The target is the ChsH2 C-terminal OB-fold domain-containing protein from Actinomycetes.

Target sequence: MTVRINPVARDEESAAFFDGAAVGEFRLLRRRSTGEYLDPRTVPDPDDDLEWTAAAGTGTVVSWSVVHKRARDGGEPERVVVGIVELAEGPWWWCRLDADPDADLWQLPVRAVFVPSGPEPDHEKVPVFAPAEEADHAR

Starting minibinder: GEEIEVEVEFKYKGKPYSATIKVKDEDILDEELELIALLMQQYPVENVNPSDEEVKKKYEQAKKFFERNPKLLKFFKMILNI

Predicted complex (target, then binder):
């Protein structure tokens, strides 16, 4: 496994999202009145009737960058790929990408892989998006 | 503190973009690189070489958005996990 995820701790607003991640379910907020799925940057209108809803956890890469983290002892920089996935449901999702930092990722089909943020079973899992052909094994 | 230049590189719709921003040395953190990555979604496809002023403006806009929405910033830090 190539992606390292440091420990995270949920808050009240993210609890339902992480409950889904713990069981391999990618969840999005959905507006009940319209059926529209919302991205996480949306600041809800107080009148919004929103619910956490299971989503496909799939999409395509529309943007990415490579973060070059400085190595502690002058070794090679750690390279972390982050980007934006256009989800099948429509929203743009910001995430880590488990992908080749030297590759052209434009429109690469991707799927969420839920990566533990620690060694214990109750540590949160974080969705990281990886190439769908490698991750999509079963129907 | 001392200002230094940081080069930001990203790709959008298969096209490379780069720009240089000036930040104070004591302000450079992996979190600021995360903010720059979040800014990338706003660049026009036709503008492959935005000016340093345009990049800085987008950076400051993203920073202010997260200052106003600290729970969203916390969430993005958890899922980007840099």
């Amino acid at each position: 496994m190539t992606v390292r995820i440091n420990p995270v701790a949920r808050d009240e607003e993210s609890a339902a999202f992480f409950d889904g991640a713990a069981v391999g379910e990618f969840r999005l907020l959905r507006r009940r009145s319209t059926g529209e799925y919302l991205d996480p940057r949306t600041v809800p209108d107080p009148d919004d009737d929103l619910e956490w809803t299971a989503a496909a956890g799939t999409g395509t890469v529309v943007s990415w960058s490579v973060v070059h983290k400085r190595a502690r002892d002058g070794g090679e920089p750690e390279r972390v790929v982050v980007g934006i996935v256009e989800l099948a449901e429509g929203p743009w999702w910001w995430c880590r990408l488990d992908a080749d930092p030297d590759a052209d990722l434009w429109q690469l089909p991707v799927r969420a892989v839920f990566v533990p943020s620690g060694p214990e079973p109750d540590h949160e899992k974080v969705p990281v998006f990886a190439p769908a052909e490698e991750a999509d094994h079963a129907r | 503190g001392e200002e230094i230049e940081v080069e930001v590189e990203f790709k959008y719709k298969g096209k490379p973009y780069s720009a240089t921003i000036k930040v104070k040395d004591e302000d450079i953190l992996d979190e600021e690189l995360e903010l720059i990555a979040l800014l990338m979604q706003q660049y026009p496809v036709e503008n492959v070489n935005p000016s340093d002023e345009e990049v800085k403006k987008k950076y400051e806009q993203a920073k202010k958005f997260f200052e106003r929405n600290p729970k969203l910033l916390k969430f993005f830090k958890m899922i980007l996990n840099i």

None of these binders was made or tested, so all structures and outcomes are computed predictions.

The first variant combines Y12I, N81L and I82T. Y12, on the binder's first strand, rests against target W92. In the binder's tail, N81 meets target I5 and hydrogen-bonds to N6 and R96, while I82 contacts target V67, K69 and V82. The predicted verdict is an impaired binder, so the starting design remains the parent, the best so far. I12 and L81 only graze the target, and T82 moves to target S117 and V126. Losing the tail's hydrogen bonds may matter, as may losing the tyrosine ring.

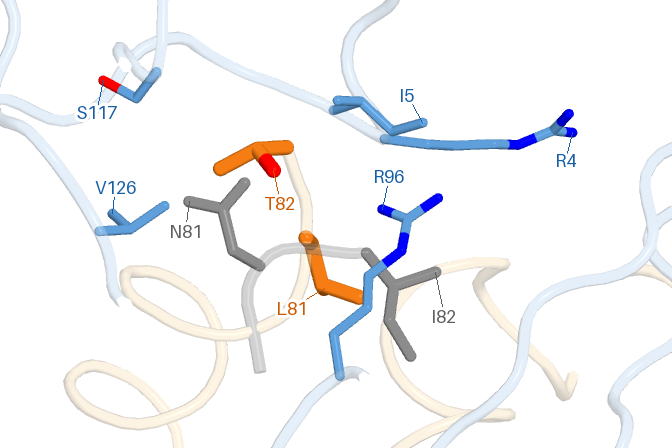
I82T and N81L, with the old binder overlaid on the new pose, old side chains gray, new ones orange, and target R4, I5, R96, S117 and V126 blue. The close-ups each come from a single predicted structure, whose polar contacts are dashed; only those that persist from model to model count as bonds in the text.

Next come P44L, at a helix 1 position without steady target contact, and K71S, which replaces a helix 3 lysine salt-bridged to target E13. Versus the parent, this variant is predicted to bind better, and both edits are kept. S71 hydrogen-bonds to target E13, and binder Q42 gains contacts with target I84 and W94. L44 still has no steady partner, but removing a proline may regularize its helix. Either edit could be responsible.

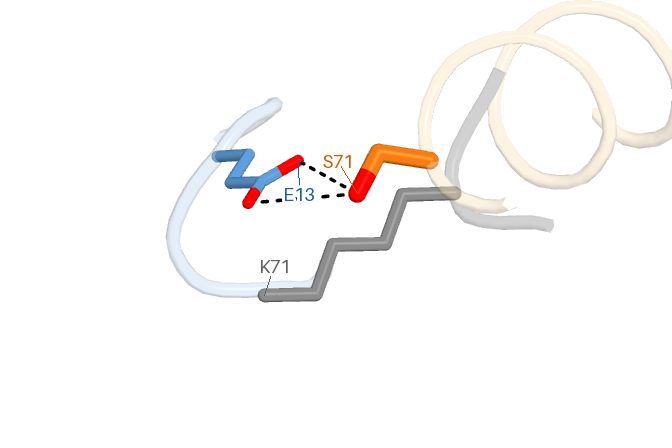
K71S beside target E13.

K11W changes a strand residue that lies against target W64 and pairs with its backbone; Q41E changes a helix 1 residue contacting target S63 and I84. Were the binder to take on both, we would expect essentially no change in binding, and the parent stays. The contacts survive, probably because backbone pairing needs no particular side chain and glutamate can also hydrogen-bond to target S63.

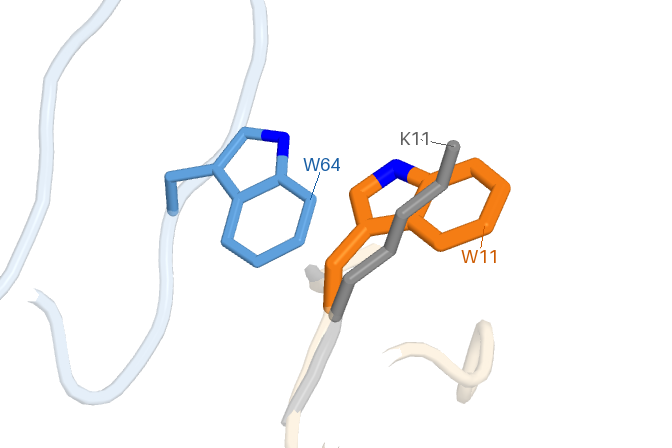
K11W beside target W64.

Y12F, K13L and L80R come together. Y12 touches target V62 and S63, K13 reaches from a loop to target W106, and L80 in helix 3 sits against target W94 and C95. The prediction is a severely impaired binder, and the edits are dropped. No reliable bound arrangement emerges. I suspect the charged arginine in a nonpolar site, but there are no contacts to check.

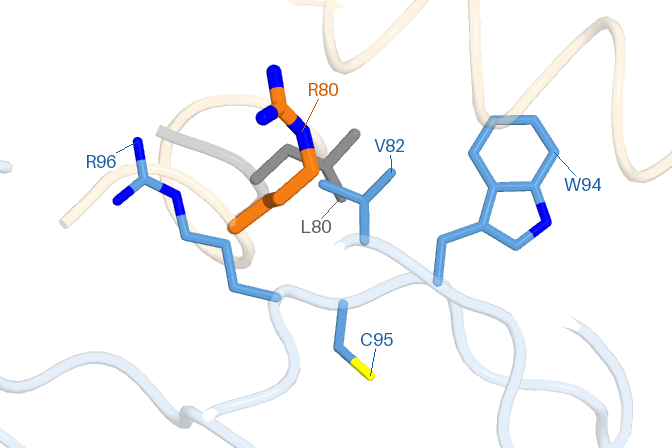
L80R with target V82, W94, C95 and R96.

In E9D, K11A and M78I, the binder's two strand residues start out by target W64, E9 only loosely, while M78 in helix 3 covers target V8 and F18. Against the parent, modelled binding is far worse, so none is kept. Yet A11 and I78 retain their partners, and D9 gains a backbone hydrogen bond with target V66. These local contacts don't explain the drop.

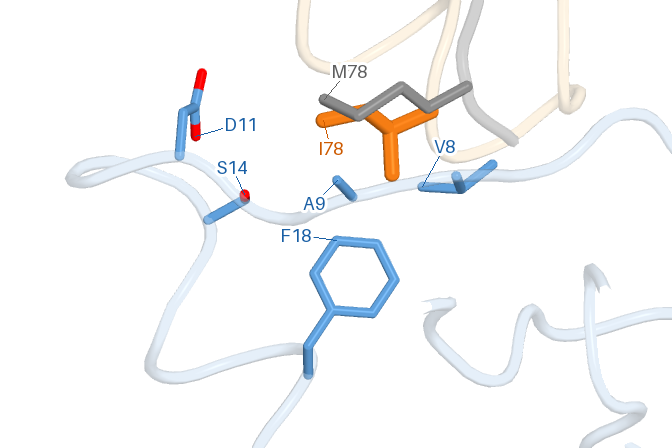
M78I with target V8, A9, D11, S14 and F18.

F65A removes a helix 2 ring that leans on target R41 and V43. Making this edit would be expected to weaken binding, so F65 stays. Alanine holds no steady contact, suggesting that the ring's reach over the valine and the arginine's aliphatic stem is useful.

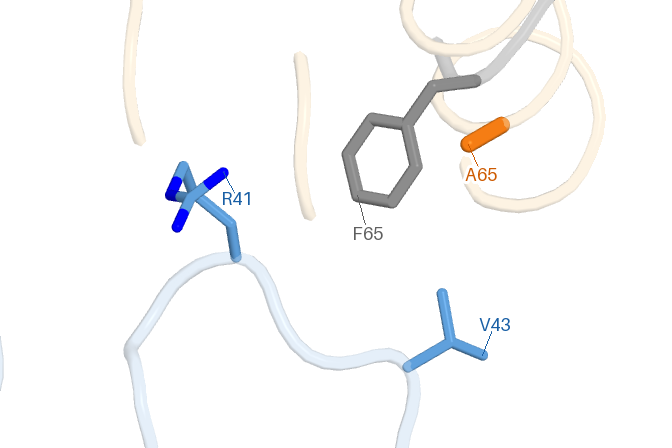
F65A with target R41 and V43.

K13W, F65W and N81Y put large aromatics at binder positions facing, respectively, target W106, R41 with V43, and I5, N6 and R96. The computed verdict is weaker binding, and the parent stands. W13 keeps its partner, W65 loses target V43, and Y81 shifts to target R4. As with leucine, position 81 gives up its original hydrogen bonds, a plausible part of the cost.

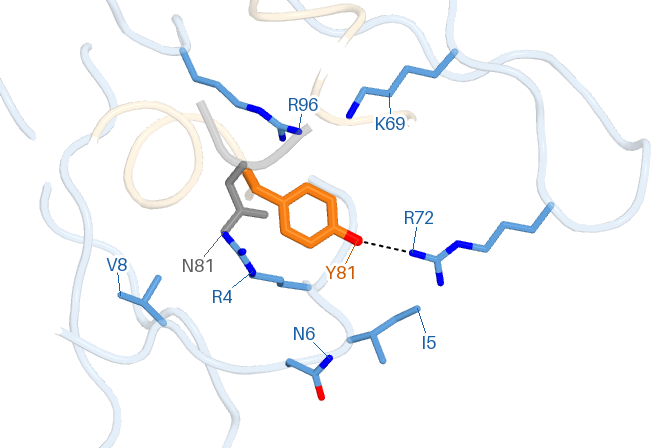
N81Y with nearby target residues including R4, I5, N6 and R96.

L35F, Q42S and F76A all border target W94. In helix 1, L35 brushes it, while Q42 hydrogen-bonds to it and touches target R41, I84 and W92. F76, from helix 3, meets target P40, W93 and W94. Relative to the parent, predicted binding is much worse, and the set is discarded. The binder cannot be placed with confidence; shortening two side chains may hollow out the interface.

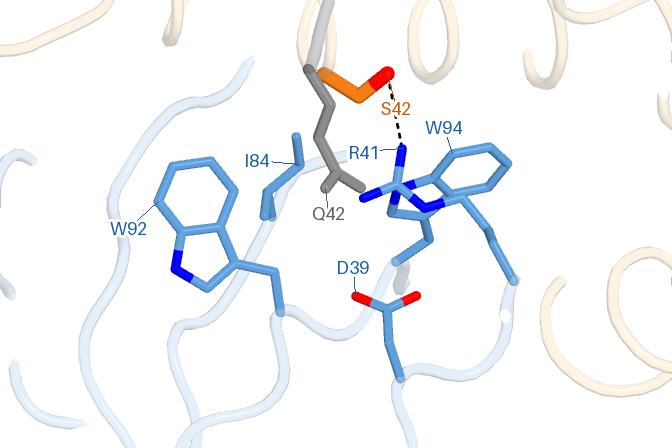
Q42S with target D39, R41, I84, W92 and W94.

K74R alters a helix 3 lysine salt-bridged to target D11. With arginine there, we would expect about the same binding, and the parent keeps K74. R74 bridges to both D11 and E13 on the target, but binder S71 loses its hydrogen bond to the latter, perhaps cancelling the gain.

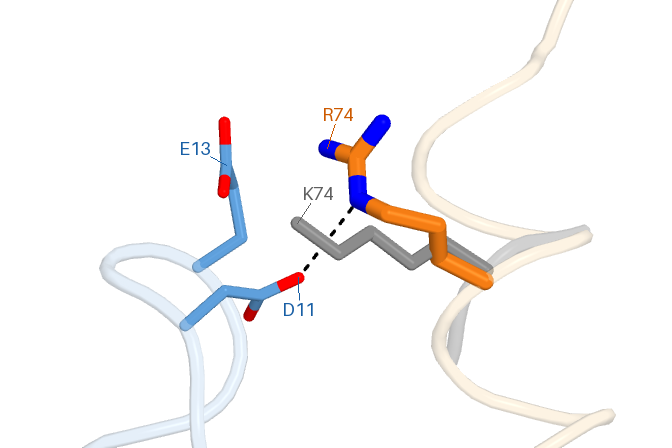
K74R with target D11 and E13.

The next variant carries K11V, Y43W and L72N. K11 pairs with target W64, Y43 in helix 1 skims target R41, and L72 in helix 3 lightly touches the target's P40 to V43 loop. It comes out as a poorer binder in prediction and is set aside. V11 adds a backbone hydrogen bond to target S63, N72 bonds to the backbone of target P40 and T42, and W43 has no steady contact. The new bonds may not repay the cost of stripping water from polar groups.

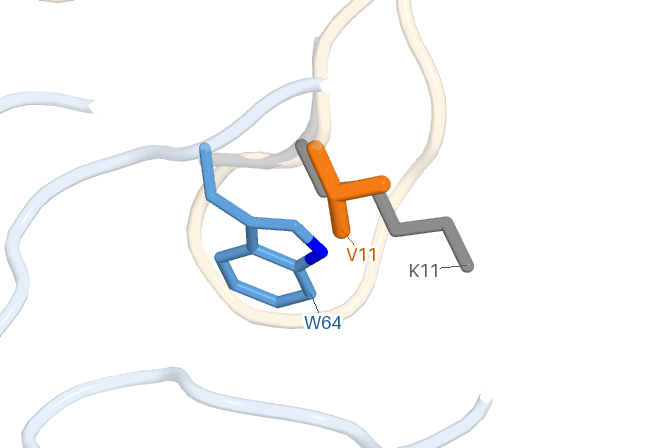
K11V beside target W64.

V48P changes a binder loop residue with no lasting target contact. Compared with the parent, it is predicted to bind better, and it is carried forward. Proline makes no steady contact either, but binder D30 gains a salt bridge to target R70 and binder Q41 a hydrogen bond to the backbone of target W64, while some other contacts lapse. The benefit is presumably indirect, perhaps through a stiffer loop.

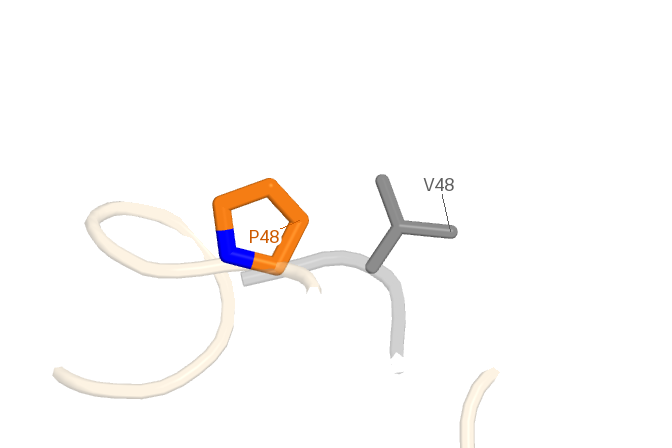
V48P, with no target residue near enough to draw.

K11F, K13L and F65T replace residues lying against target W64, W106, and R41 with V43. Adopting them would bring a large predicted loss of binding, so the parent is unchanged. F11 and L13 keep their partners, whereas T65 disengages. That echoes F65A, although the larger drop suggests additional costs.

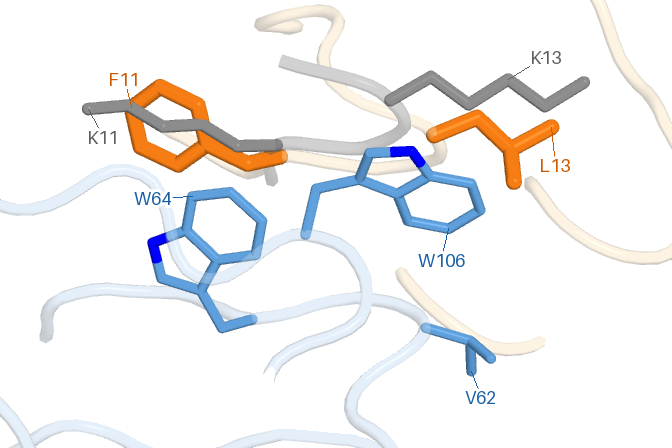
K11F and K13L with target V62, W64 and W106.

F10L edits a strand residue that only brushes target S63, W64 and S65. The verdict is a far weaker predicted binder, and F10 stays. L10 does settle against target S63, but contacts fade elsewhere, including that of binder I79 with target W93. Perhaps the ring supports the binder's own fold, which its light target contact would not reveal.

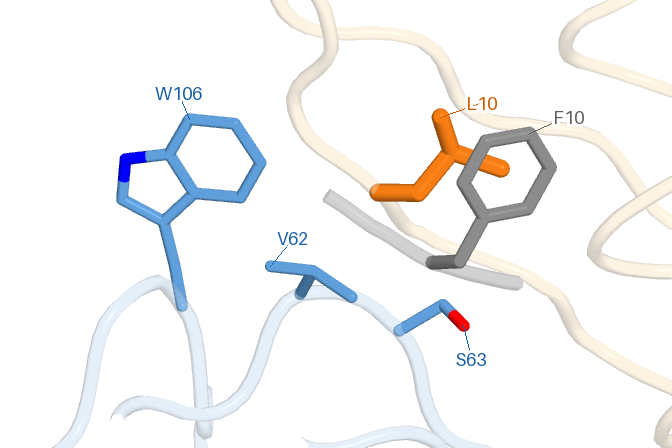
F10L with target V62, S63 and W106, the old binder overlaid on the new pose.

L38I and F76L flank target W94, with L38 in helix 1 also touching target G83, and F76 touching target P40 and W93. Versus the parent, the pair is computed to bind far worse and is rejected. I38 trades target G83 for V82 and I84, and L76 loses target W93. A β-branched residue may fit this helix poorly, and leucine probably cannot cover what the ring did.

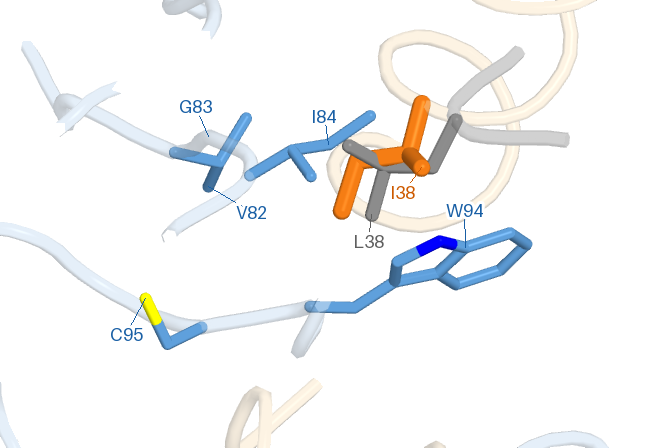
L38I with target V82, G83, I84, W94 and C95.

K74N and F76M replace the lysine paired with target D11 and that same ring. Were the binder to take both, predicted binding would fall, so neither is retained. N74 loses the salt bridge, and M76 keeps only target W94. Lost charge pairing and lost aromatic surface could each contribute.

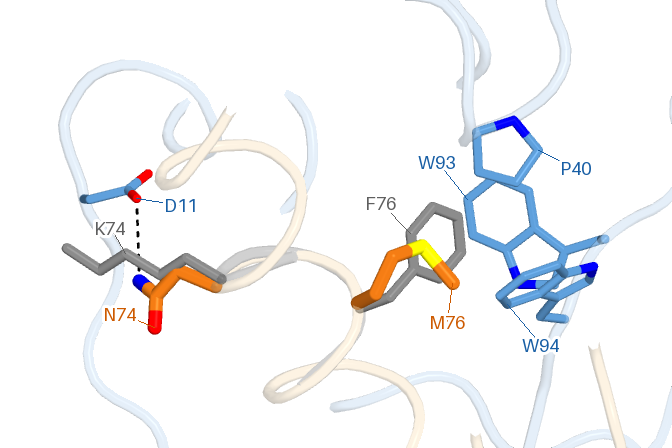
F76M and K74N with target D11, P40, W93 and W94.

L38F enlarges the residue over target G83 and W94, while F75Y adds a hydroxyl to a helix 3 ring nestled among target S14, F17 and W93. The modelled verdict is a greatly impaired binder, and the parent stands. The binder shifts, with F38 spreading onto target V82 and C95 and Y75 leaving its site for target P40. Either the extra bulk or a poorly accommodated hydroxyl could drive the move.

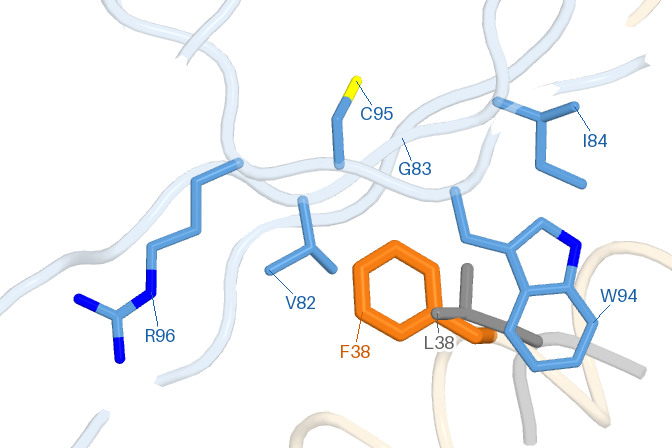
L38F with nearby target residues including V82, G83, W94 and C95.

I82Y changes the binder's terminal residue, which in this parent just skims target K69, V80, V82 and R96. It is predicted to bind about as well as the parent and is not adopted. Y82 lies against target V67, K69 and V82, with a backbone hydrogen bond to the lysine. Contacts at a potentially mobile chain end may be worth little.

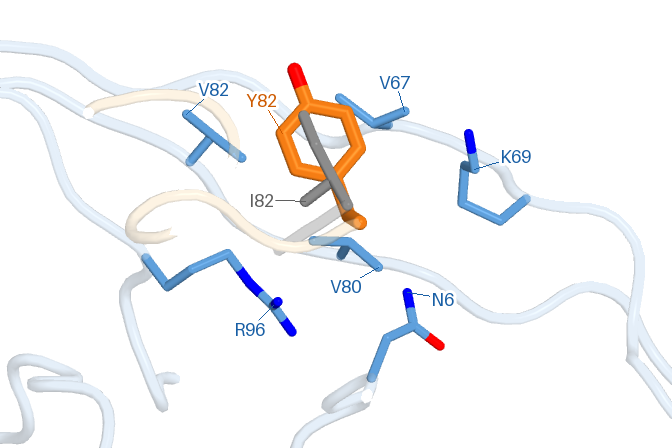
I82Y with nearby target residues including V67, K69 and V82.

Now take Q41K, F76Y and L80I. Q41 contacts target S63, W64 and I84, F76 spans target P40, W93 and W94, and L80 touches target C95. Together they would be expected to improve binding, and all three enter the parent. K41 still hydrogen-bonds to target S63, Y76 keeps the ring's partners, and I80 adds target V82 and W94. Binder Y12 gains a hydrogen bond to target E86, though binder K11 lets go of target W64. Fuller nonpolar packing may help, but no edit can be credited alone.

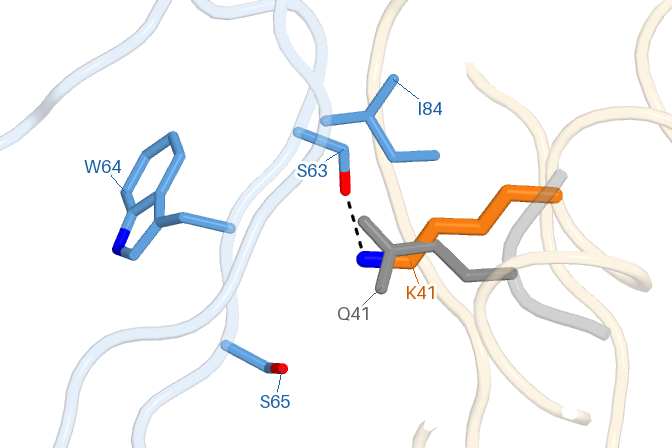
Q41K with target S63, W64, S65 and I84.

E34D, F75L and I79A each shrink a side chain. E34 in helix 1 hydrogen-bonds to target S65 and touches V67 and V82 there; F75 and its helix 3 neighbour I79 share target F17 and W93. The prediction is a badly impaired binder, and the edits are dropped. No dependable complex emerges, possibly because too little side chain remains to cover the target's aromatic patch.

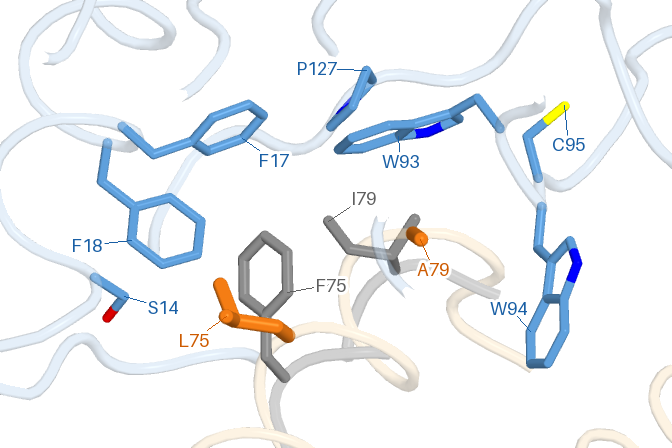
I79A and F75L with nearby target residues including S14, F17, F18 and W93.

The best design overall carries Q41K, P44L, V48P, K71S, F76Y and L80I. It is predicted to bind far better than the start, with a confidently modelled interface.

Final sequence: GEEIEVEVEFKYKGKPYSATIKVKDEDILDEELELIALLMKQYLVENPNPSDEEVKKKYEQAKKFFERNPSLLKFYKMIINI

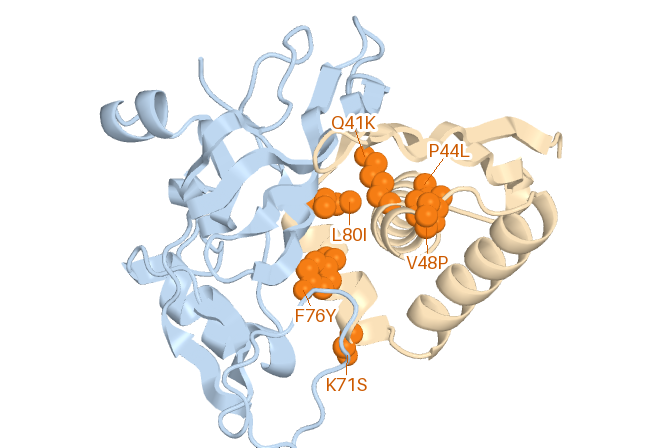
The final complex, with the target pale blue, the binder pale orange and side chains that differ from the start as orange spheres.

The predictions favor closely fitted nonpolar coverage of the target's F17, F18, W93 and W94. The binder supplies it through L38, F75, Y76, M78, I79 and I80. Leucine appears best suited at 38, phenylalanine at 75, an aromatic ring at 76 and sizeable aliphatic side chains at 78 to 80, though all these readings come from combined edits. Around that core, the favored design has polar side chains: binder E34, K41, Q42, S71 and N81 hydrogen-bond to target S65, S63, W94, E13 and N6 respectively, and a positive residue at binder position 74 meets target D11.

Single edits support keeping the binder's F10 and F65 and placing proline at 48, while K74R and I82Y make little difference. The predictions argue against shrinking the core side chains, reshaping position 38, putting charge at 80 or swapping N81 for a bulky hydrophobic residue. They also give no reason to pursue extra contacts for their own sake, since several variants gain them and are still expected to bind worse.